# Fitting a nanobody to a surface of rings and charges

Aromatic rings favor nonpolar neighbors, while charged groups need water or a well-placed partner. This site sets both side by side, on a stretch of β-sheet bordered by loops. The target is a Paenibacillus enzyme of the catechol 2,3-dioxygenase-like lactoylglutathione lyase family, and the binder is a nanobody. Every complex here is a computed model, and every binding outcome is a prediction drawn from those models.

Target sequence: MNQMGSAAIVTSYIYIPVSDANRSGAWYAKHLGFQWNPELGQNIELRTTTGVWMFMRTDYPLPSAEDTARRPVFGLQVSDIQALHQSLQEQGQQVSAITEDEGGSIFVLTDPDGNQIEIWGGWPNLR

Starting nanobody: EVKLVESGGGLVQPGGSLRLSCAASGSTSSLLFMGWYRQTPGKQRDLVADISPGGLAGYGDSVKGRFTISRDNTKNTVYLQMNSLKPEDTAVYYCYGLTSDGVRYWGQGTQVTVSS

A model of the two together, with the target as the first chain:
């Protein structure tokens, strides 16, 4: 057996830098529907609607405004990208314009600490 | 199912030290994060320290620099070394474990009292 790196991935989780876990936890729960327990003080644990753990870290550097090539820290595929974009925009959240190409519709959402999130509407309906 | 059992609490003078232990048993292969919360009467439980499976530690602001969390995965045990203890550290300390499938388990709690 000459294969290297054949071990299976068992699970995944991600870290996200924040300045205040209570503020960001509430923000993710309100705007993206993530599970977050506000009854626990300084709770760092977010869970996406699809069951991915995200851990908020107050000891990690926040995204720098001086970074000339900002990059999303994670992406979400959503069932109705137009409705989500409109709702976030009406609530004063930082969203880019929706762009569309052969890969579908995409916009970037920015959280309170400058973390960028790619929002993708899924593959276009192909016939 | 996971069971968590704390030990090491007690009465200590200000400036003293204690080491808490939390042994996990049962379905421990599913544990992802472990850590400690603390609670005073009438208040919510507040995060003290957390530790990833790989040993990456985080701390609440009020304990940073004084407390150290560590994890021995071969014993399924997490430890909290508490130094330079202050009266405001008096609380019931709860071990917790978070599983990959989204379940949080709590220990029974152990009392720490910092008093002269």
């Amino acid at each position: 057996m000459n294969q290297m790196g054949s071990a299976a991935i068992v699970t995944s989780y991600i870290y996200i830098p924040v300045s205040d876990a209570n503020r960001s936890g509430a923000w993710y729960a309100k705007h993206l529907g993530f599970q977050w327990n506000p009854e626990l003080g300084q709770n760092i644990e977010l869970r996406t609607t699809t069951g991915v753990w995200m851990f908020m870290r107050t000891d990690y550097p926040l995204p720098s405004a001086e970074d000339t090539a900002r990059r999303p820290v994670f992406g979400l595929q959503v069932s109705d990208i137009q409705a989500l974009h409109q709702s976030l925009q009406e609530q004063g959240q930082q969203v880019s314009a929706i762009t569309e190409d052969e890969g579908g519709s995409i916009f970037v959402l920015t959280d309170p600490d400058g973390n960028q999130i790619e929002i993708w509407g899924g593959w276009p309906n192909l016939r | 199912e996971v069971k968590l059992v704390e030990s090491g609490g007690g009465l200590v003078q200000p400036g003293g030290s204690l080491r808490l232990s939390c042994a996990a048993s049962g379905s421990t292969s599913s544990l992802l994060f472990m850590g400690w919360y603390r609670q005073t009467p009438g208040k919510q439980r507040d995060l003290v320290a957390d530790i990833s499976p790989g040993g990456l530690a985080g701390y609440g602001d009020s304990v940073k620099g004084r407390f150290t969390i560590s994890r021995d995965n071969t014993k399924n045990t997490v430890y909290l070394q508490m130094n330079s203890l202050k009266p405001e550290d008096t609380a019931v300390y709860y071990c917790y474990g978070l599983t990959s499938d989204g379940v949080r388990y709590w220990g029974q709690g152990t009392q720490v009292t910092v008093s002269s």

Numbering runs sequentially along each chain, without an antibody scheme. All changes are in the nanobody. Each mutant is built on and compared with the baseline, the best design up to that point.

## 1. Phe33→Gln + Ala57→Leu + Gly58→Asp

Phe33, in CDR1, rests against the target's Tyr15 and Phe55. In CDR2, Ala57 hydrogen-bonds through its backbone to target Arg57, which Gly58 only grazes.

Predicted affinity is far lower, and the model finds no reliable binding mode. A polar glutamine may suit the aromatic patch poorly, though any of the changes could be responsible.

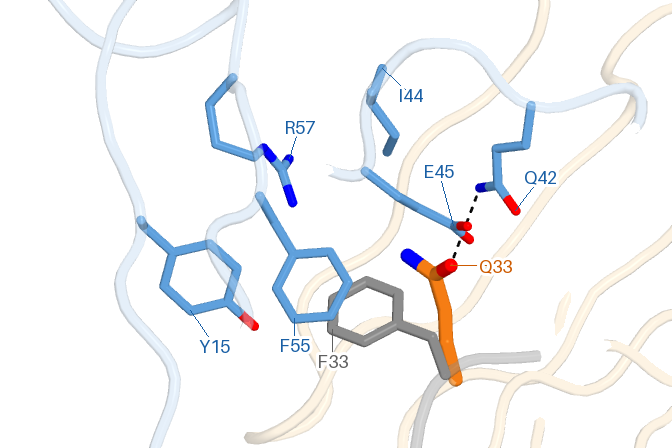
Phe33→Gln near target Tyr15 and Phe55, with the old side chain gray, the new one orange and target residues blue. The close-ups each come from a single predicted structure, whose polar contacts are dashed; the discussion ignores those that don't recur across predictions.

## 2. Arg104→Tyr

Arg104, in CDR3, forms a salt bridge with the target's Glu45 and leans on its Leu40.

This change alone is predicted to weaken binding sharply, leaving the nanobody's placement uncertain. Tyrosine offers bulk and a hydroxyl but no positive charge, so the lost pairing with the glutamate is the likely cause.

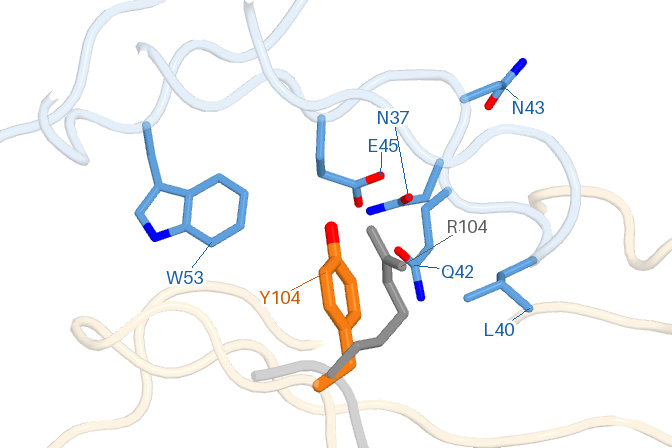
Arg104→Tyr beside target Leu40 and Glu45.

## 3. Leu32→Ile + Ser100→Pro + Asp101→Arg + Gly102→Pro

Leu32 in CDR1 contacts target Trp53. In CDR3, Ser100 makes a backbone hydrogen bond to target Arg47, while Asp101 and Gly102 sit at that arginine's fringe.

The mutant ranks much lower, with no dependable complex. Prolines restrict the backbone and lack an amide hydrogen, so they may distort CDR3. The new arginine could also repel the target's.

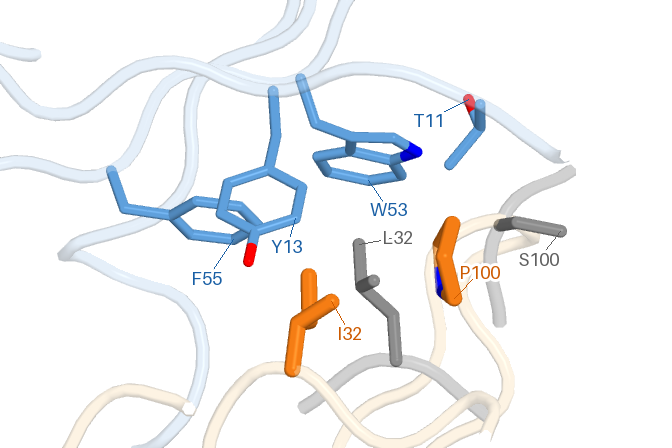
Ser100→Pro and Leu32→Ile with target Thr11, Tyr13, Trp53 and Phe55.

## 4. Asp50→Val

Asp50, in CDR2, lies against target Ile44 and forms a salt bridge with target Arg57.

The predicted effect is positive, and this becomes the baseline. Valine only brushes Ile44, but contacts shift elsewhere. The nanobody's Leu56 reaches target Arg57, and its Gln44 and Lys64 hydrogen-bond to the target's Pro38 backbone and Thr58, respectively. Its Thr99 loses a backbone bond to target Trp53. Stripping water from a carboxylate beside an isoleucine may cost more than the salt bridge repays.

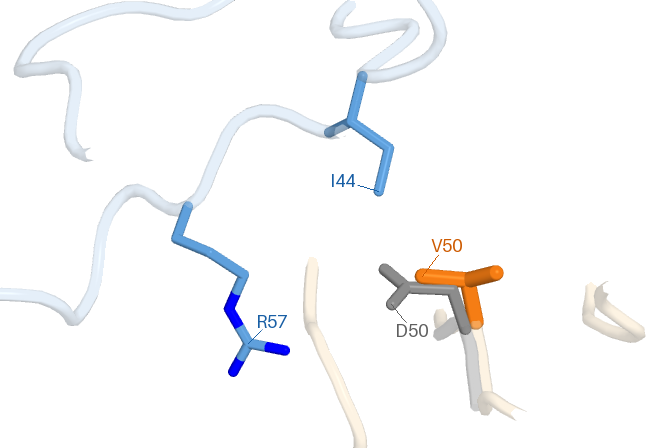
Asp50→Val next to target Ile44 and Arg57.

## 5. Val50→Leu + Ala57→Gly + Tyr59→Asp + Thr99→Ser

Val50, Tyr59 and Thr99 lightly touch the target's Ile44, Thr58 and Trp53, respectively. Ala57 has its backbone bond to target Arg57.

Predicted affinity falls steeply. Leu50 fits more closely against the isoleucine, but Gly57 loses the backbone bond and Asp59 finds no steady partner. The nanobody's Leu56 and Lys64 also lose contacts, suggesting that the combination unsettles CDR2.

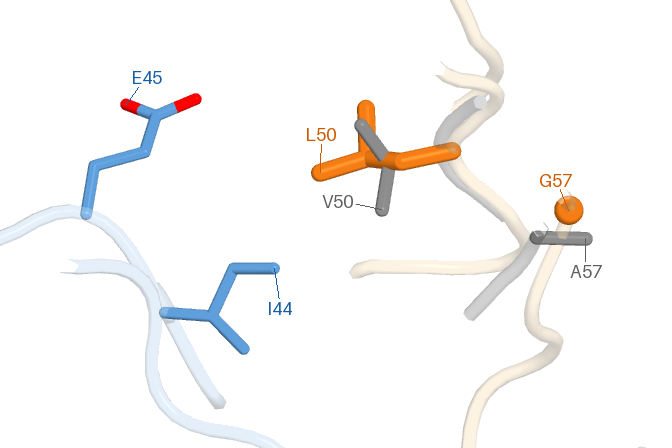
Val50→Leu and Ala57→Gly with target Ile44 and Glu45.

## 6. Leu56→Asn

Leu56, in CDR2, sits against the target's Tyr15 and Arg57.

Predicted affinity is essentially unchanged, so the baseline stays. Asparagine keeps the tyrosine contact and hydrogen-bonds to the arginine, while the nanobody's Phe33 reaches target Tyr13. Nonpolar contact and a polar bond seem to be an even trade here.

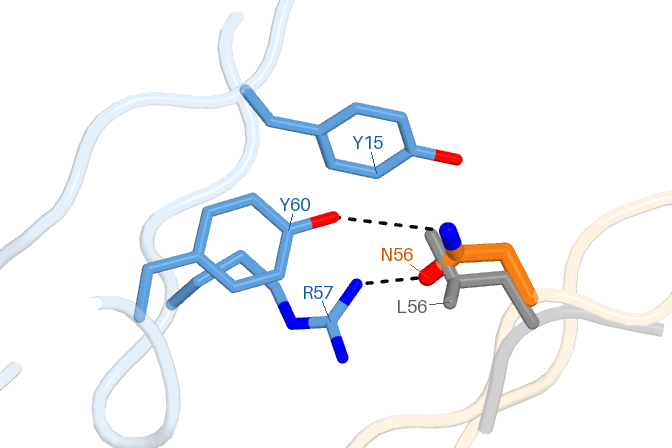
Leu56→Asn near target Tyr15 and Arg57.

## 7. Leu32→Trp + Leu56→Tyr + Ser100→Met + Arg104→Phe

Leu32 now meets the target's Tyr13, Trp53 and Phe55, and Leu56 its Tyr15 and Arg57. Ser100 touches target Thr11 and makes backbone bonds to target Arg47 and Trp53. Arg104 pairs with target Glu45.

The predicted effect is strongly negative, and no convincing complex emerges. Losing the charge at 104 could be enough, as mutant 2 suggests, and the larger side chains may add crowding.

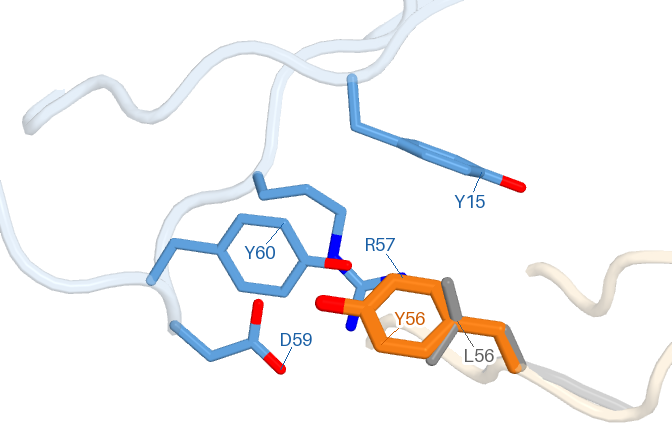
Leu56→Tyr, laid onto the baseline's pose, near target Tyr15, Arg57 and Tyr60.

## 8. Leu32→Asp + Ser52→Arg + Leu98→Val

Leu32 lies on the target's aromatic patch, and Ser52 in CDR2 skims target Tyr15. Leu98 in CDR3 contacts the target's Glu45, Trp53 and Phe55.

This mutant ranks far lower and cannot be placed reliably. It brings charges to a largely nonpolar surface and shortens a central leucine, either of which could plausibly hurt.

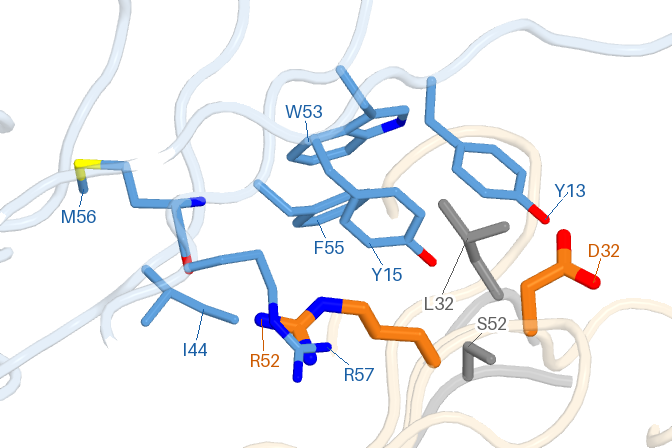
Leu32→Asp and Ser52→Arg, laid onto the baseline's pose, near target Tyr15, Trp53 and Phe55.

## 9. Pro53→Gly + Leu56→Asn + Gly58→Ile

All three sit in CDR2. Pro53 grazes target Tyr13, Leu56 contacts target Tyr15 and Arg57, and Gly58 is just within reach of that arginine.

The combination is predicted to strengthen binding and becomes the baseline. Ile58 settles against the target's Ile44 and Arg57, Asn56 hydrogen-bonds to the arginine, and Gly53 has no steady contact. The nanobody's Gln44 gains a bond to the target's Gly41 backbone, while its Leu32, Phe33 and Arg104 each shed some nonpolar contact.

Since Asn56 alone was neutral, isoleucine filling empty space is an attractive explanation, though Gly53 may contribute.

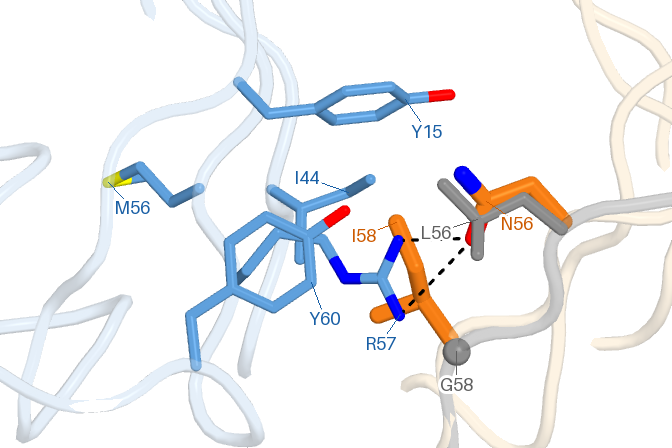
Leu56→Asn and Gly58→Ile with target Tyr15, Ile44 and Arg57.

## 10. Ala57→Leu + Tyr96→Arg + Asp101→Gly

Tyr96 in CDR3 rests on target Glu45 and hydrogen-bonds to it. Ala57 and Asp101 make backbone bonds to the target's Arg57 and Arg47, respectively.

Predicted affinity is much lower. Yet both backbone bonds survive, and Arg96 forms a salt bridge with the glutamate. The nanobody's Leu32, Phe33 and Tyr37 gain contacts, while its framework Gln44 and Asp46 lose contacts with the target loop around Gly41. That loosening may matter, as may crowding positive charge near the nanobody's Arg104.

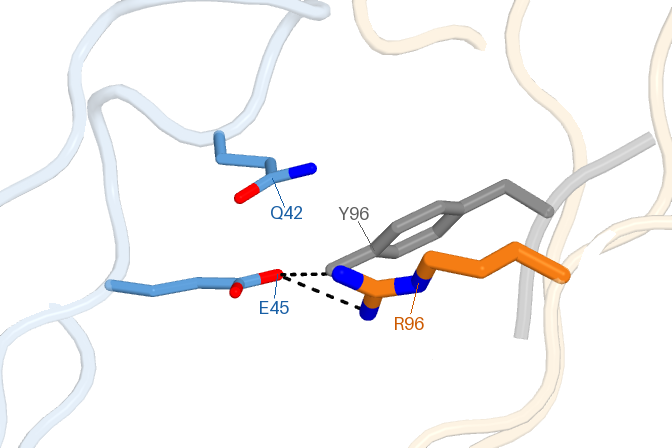
Tyr96→Arg beside target Gln42 and Glu45.

## 11. Ile58→Glu + Ser100→Asp + Asp101→Gln

Ile58 covers the target's Ile44 and Arg57. Ser100 touches target Thr11 and makes a backbone bond to target Trp53, as Asp101 does to target Arg47.

These changes are predicted to weaken binding greatly, and the binding mode becomes uncertain. Glu58 might put a charge against the target's isoleucine, as Asp50 did, although the CDR3 changes cloud that reading.

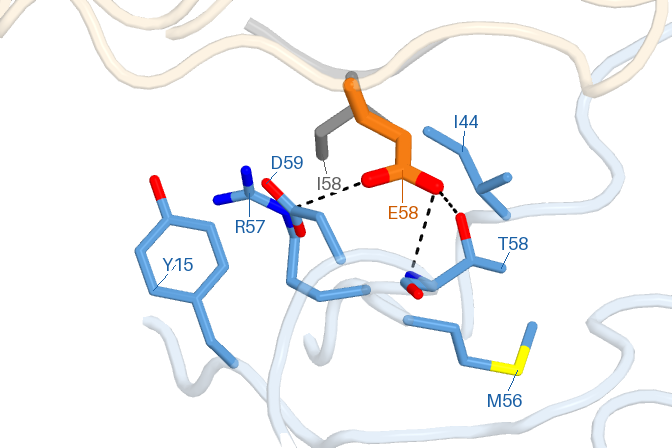
Ile58→Glu near target Ile44 and Arg57.

## 12. Ser52→Ile + Ala57→Glu + Ser100→Trp

Ser52 skims target Tyr15, and Ala57 makes a backbone bond to target Arg57. Ser100 contacts the target's Thr11 and Trp53.

The mutant ranks about level with the baseline and is not carried forward. Ile52 reaches the target's Tyr15 and Phe55, Trp100 extends to its Val10, and the backbone bonds at 57 and 100 persist. The nanobody's Tyr37 loses a hydrogen bond to target Asn43. The contacts leave it unclear why the added packing brings no net gain.

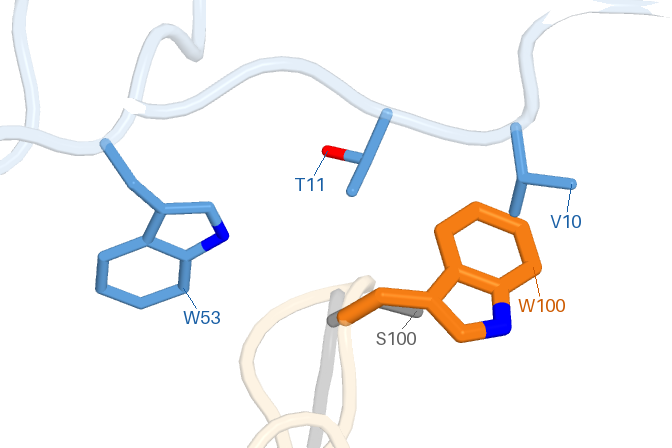
Ser100→Trp with target Val10, Thr11 and Trp53.

## 13. Leu32→Met

In this baseline, Leu32 leans on target Trp53.

The predicted effect is neutral, and the baseline keeps leucine. Methionine touches both Trp53 and Phe55 on the target, so a flexible nonpolar chain appears to fit without adding much.

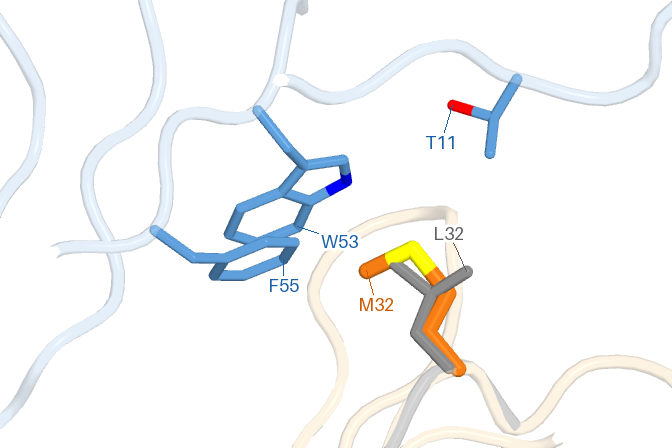
Leu32→Met near target Trp53 and Phe55.

## 14. Leu32→Ile + Val50→Asp + Asn56→Leu + Arg104→Tyr

Leu32 contacts target Trp53, and Val50 brushes target Ile44. Asn56 hydrogen-bonds to target Arg57, and Arg104 pairs with target Glu45.

The mutant ranks far lower, with no trustworthy placement. It reverses the favorable change at 50 and repeats the unfavorable one at 104, which together probably account for the drop.

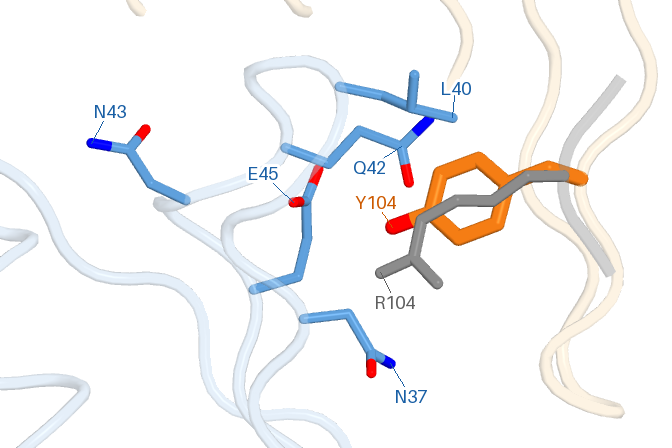
Arg104→Tyr with target Leu40, Asn43 and Glu45.

## 15. Leu32→Met + Phe33→Leu + Ser52→Val + Ala57→Pro

Leu32 and Phe33 rest on the target's Trp53 and Phe55, respectively. Ser52 skims target Tyr15, and Ala57 makes its backbone bond to target Arg57.

Predicted affinity is higher, and all four changes are kept. Met32, Leu33 and Val52 all meet target Phe55, and also reach its Trp53, Glu45 and Tyr15, respectively. Pro57 gives up the backbone bond, but the nanobody's Asn56 now makes one to the same arginine.

A better collective fit over the rings is plausible, perhaps with proline stiffening CDR2. No single change can take the credit, and Met32 alone was neutral.

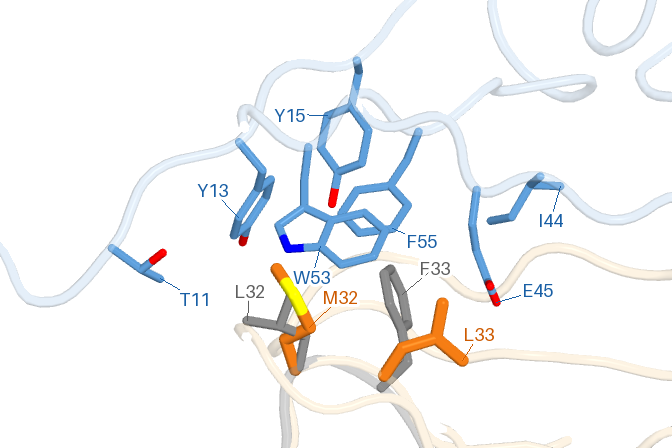
Leu32→Met and Phe33→Leu with target Tyr15, Glu45, Trp53 and Phe55.

## What this target wants

Mutant 15 is the best design overall. It has a confidently modeled interface and far higher predicted affinity than the start, and it carries Leu32→Met + Phe33→Leu + Asp50→Val + Ser52→Val + Pro53→Gly + Leu56→Asn + Ala57→Pro + Gly58→Ile.

Final nanobody: EVKLVESGGGLVQPGGSLRLSCAASGSTSSLMLMGWYRQTPGKQRDLVAVIVGGGNPIYGDSVKGRFTISRDNTKNTVYLQMNSLKPEDTAVYYCYGLTSDGVRYWGQGTQVTVSS

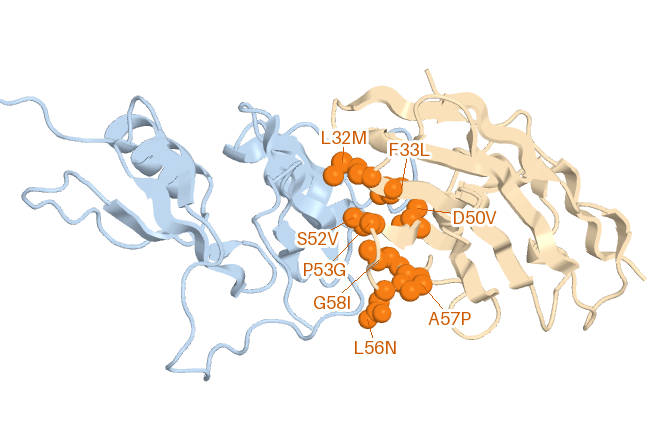
The final complex, with the target pale blue, the nanobody pale orange and side chains that differ from the start as orange spheres.

The predictions favor medium-sized nonpolar side chains at nanobody positions 32, 33, 52 and 98, covering the target's Tyr15, Trp53 and Phe55. Beside target Ile44, they favor valine at 50 and isoleucine at 58. Position 56 accepts leucine or asparagine.

At target Glu45, the favored partners are the nanobody's Arg104 and Tyr96. Backbone bonds from its residues 56, 100 and 101 hold the target's Arg57, Trp53 and Arg47, respectively. Its framework residues 37, 44 to 47 and 106 grip the target loop from Pro38 to Asn43, although these were never varied.

The clearest things to avoid are an aromatic residue in place of Arg104 and an aspartate at 50. Charges at 32, 52 or 58, arginine at 96 and prolines in CDR3 also accompany large predicted losses, but only in combination with other changes. In these models a salt bridge is no guarantee of a gain, and its value seems to depend on what surrounds it.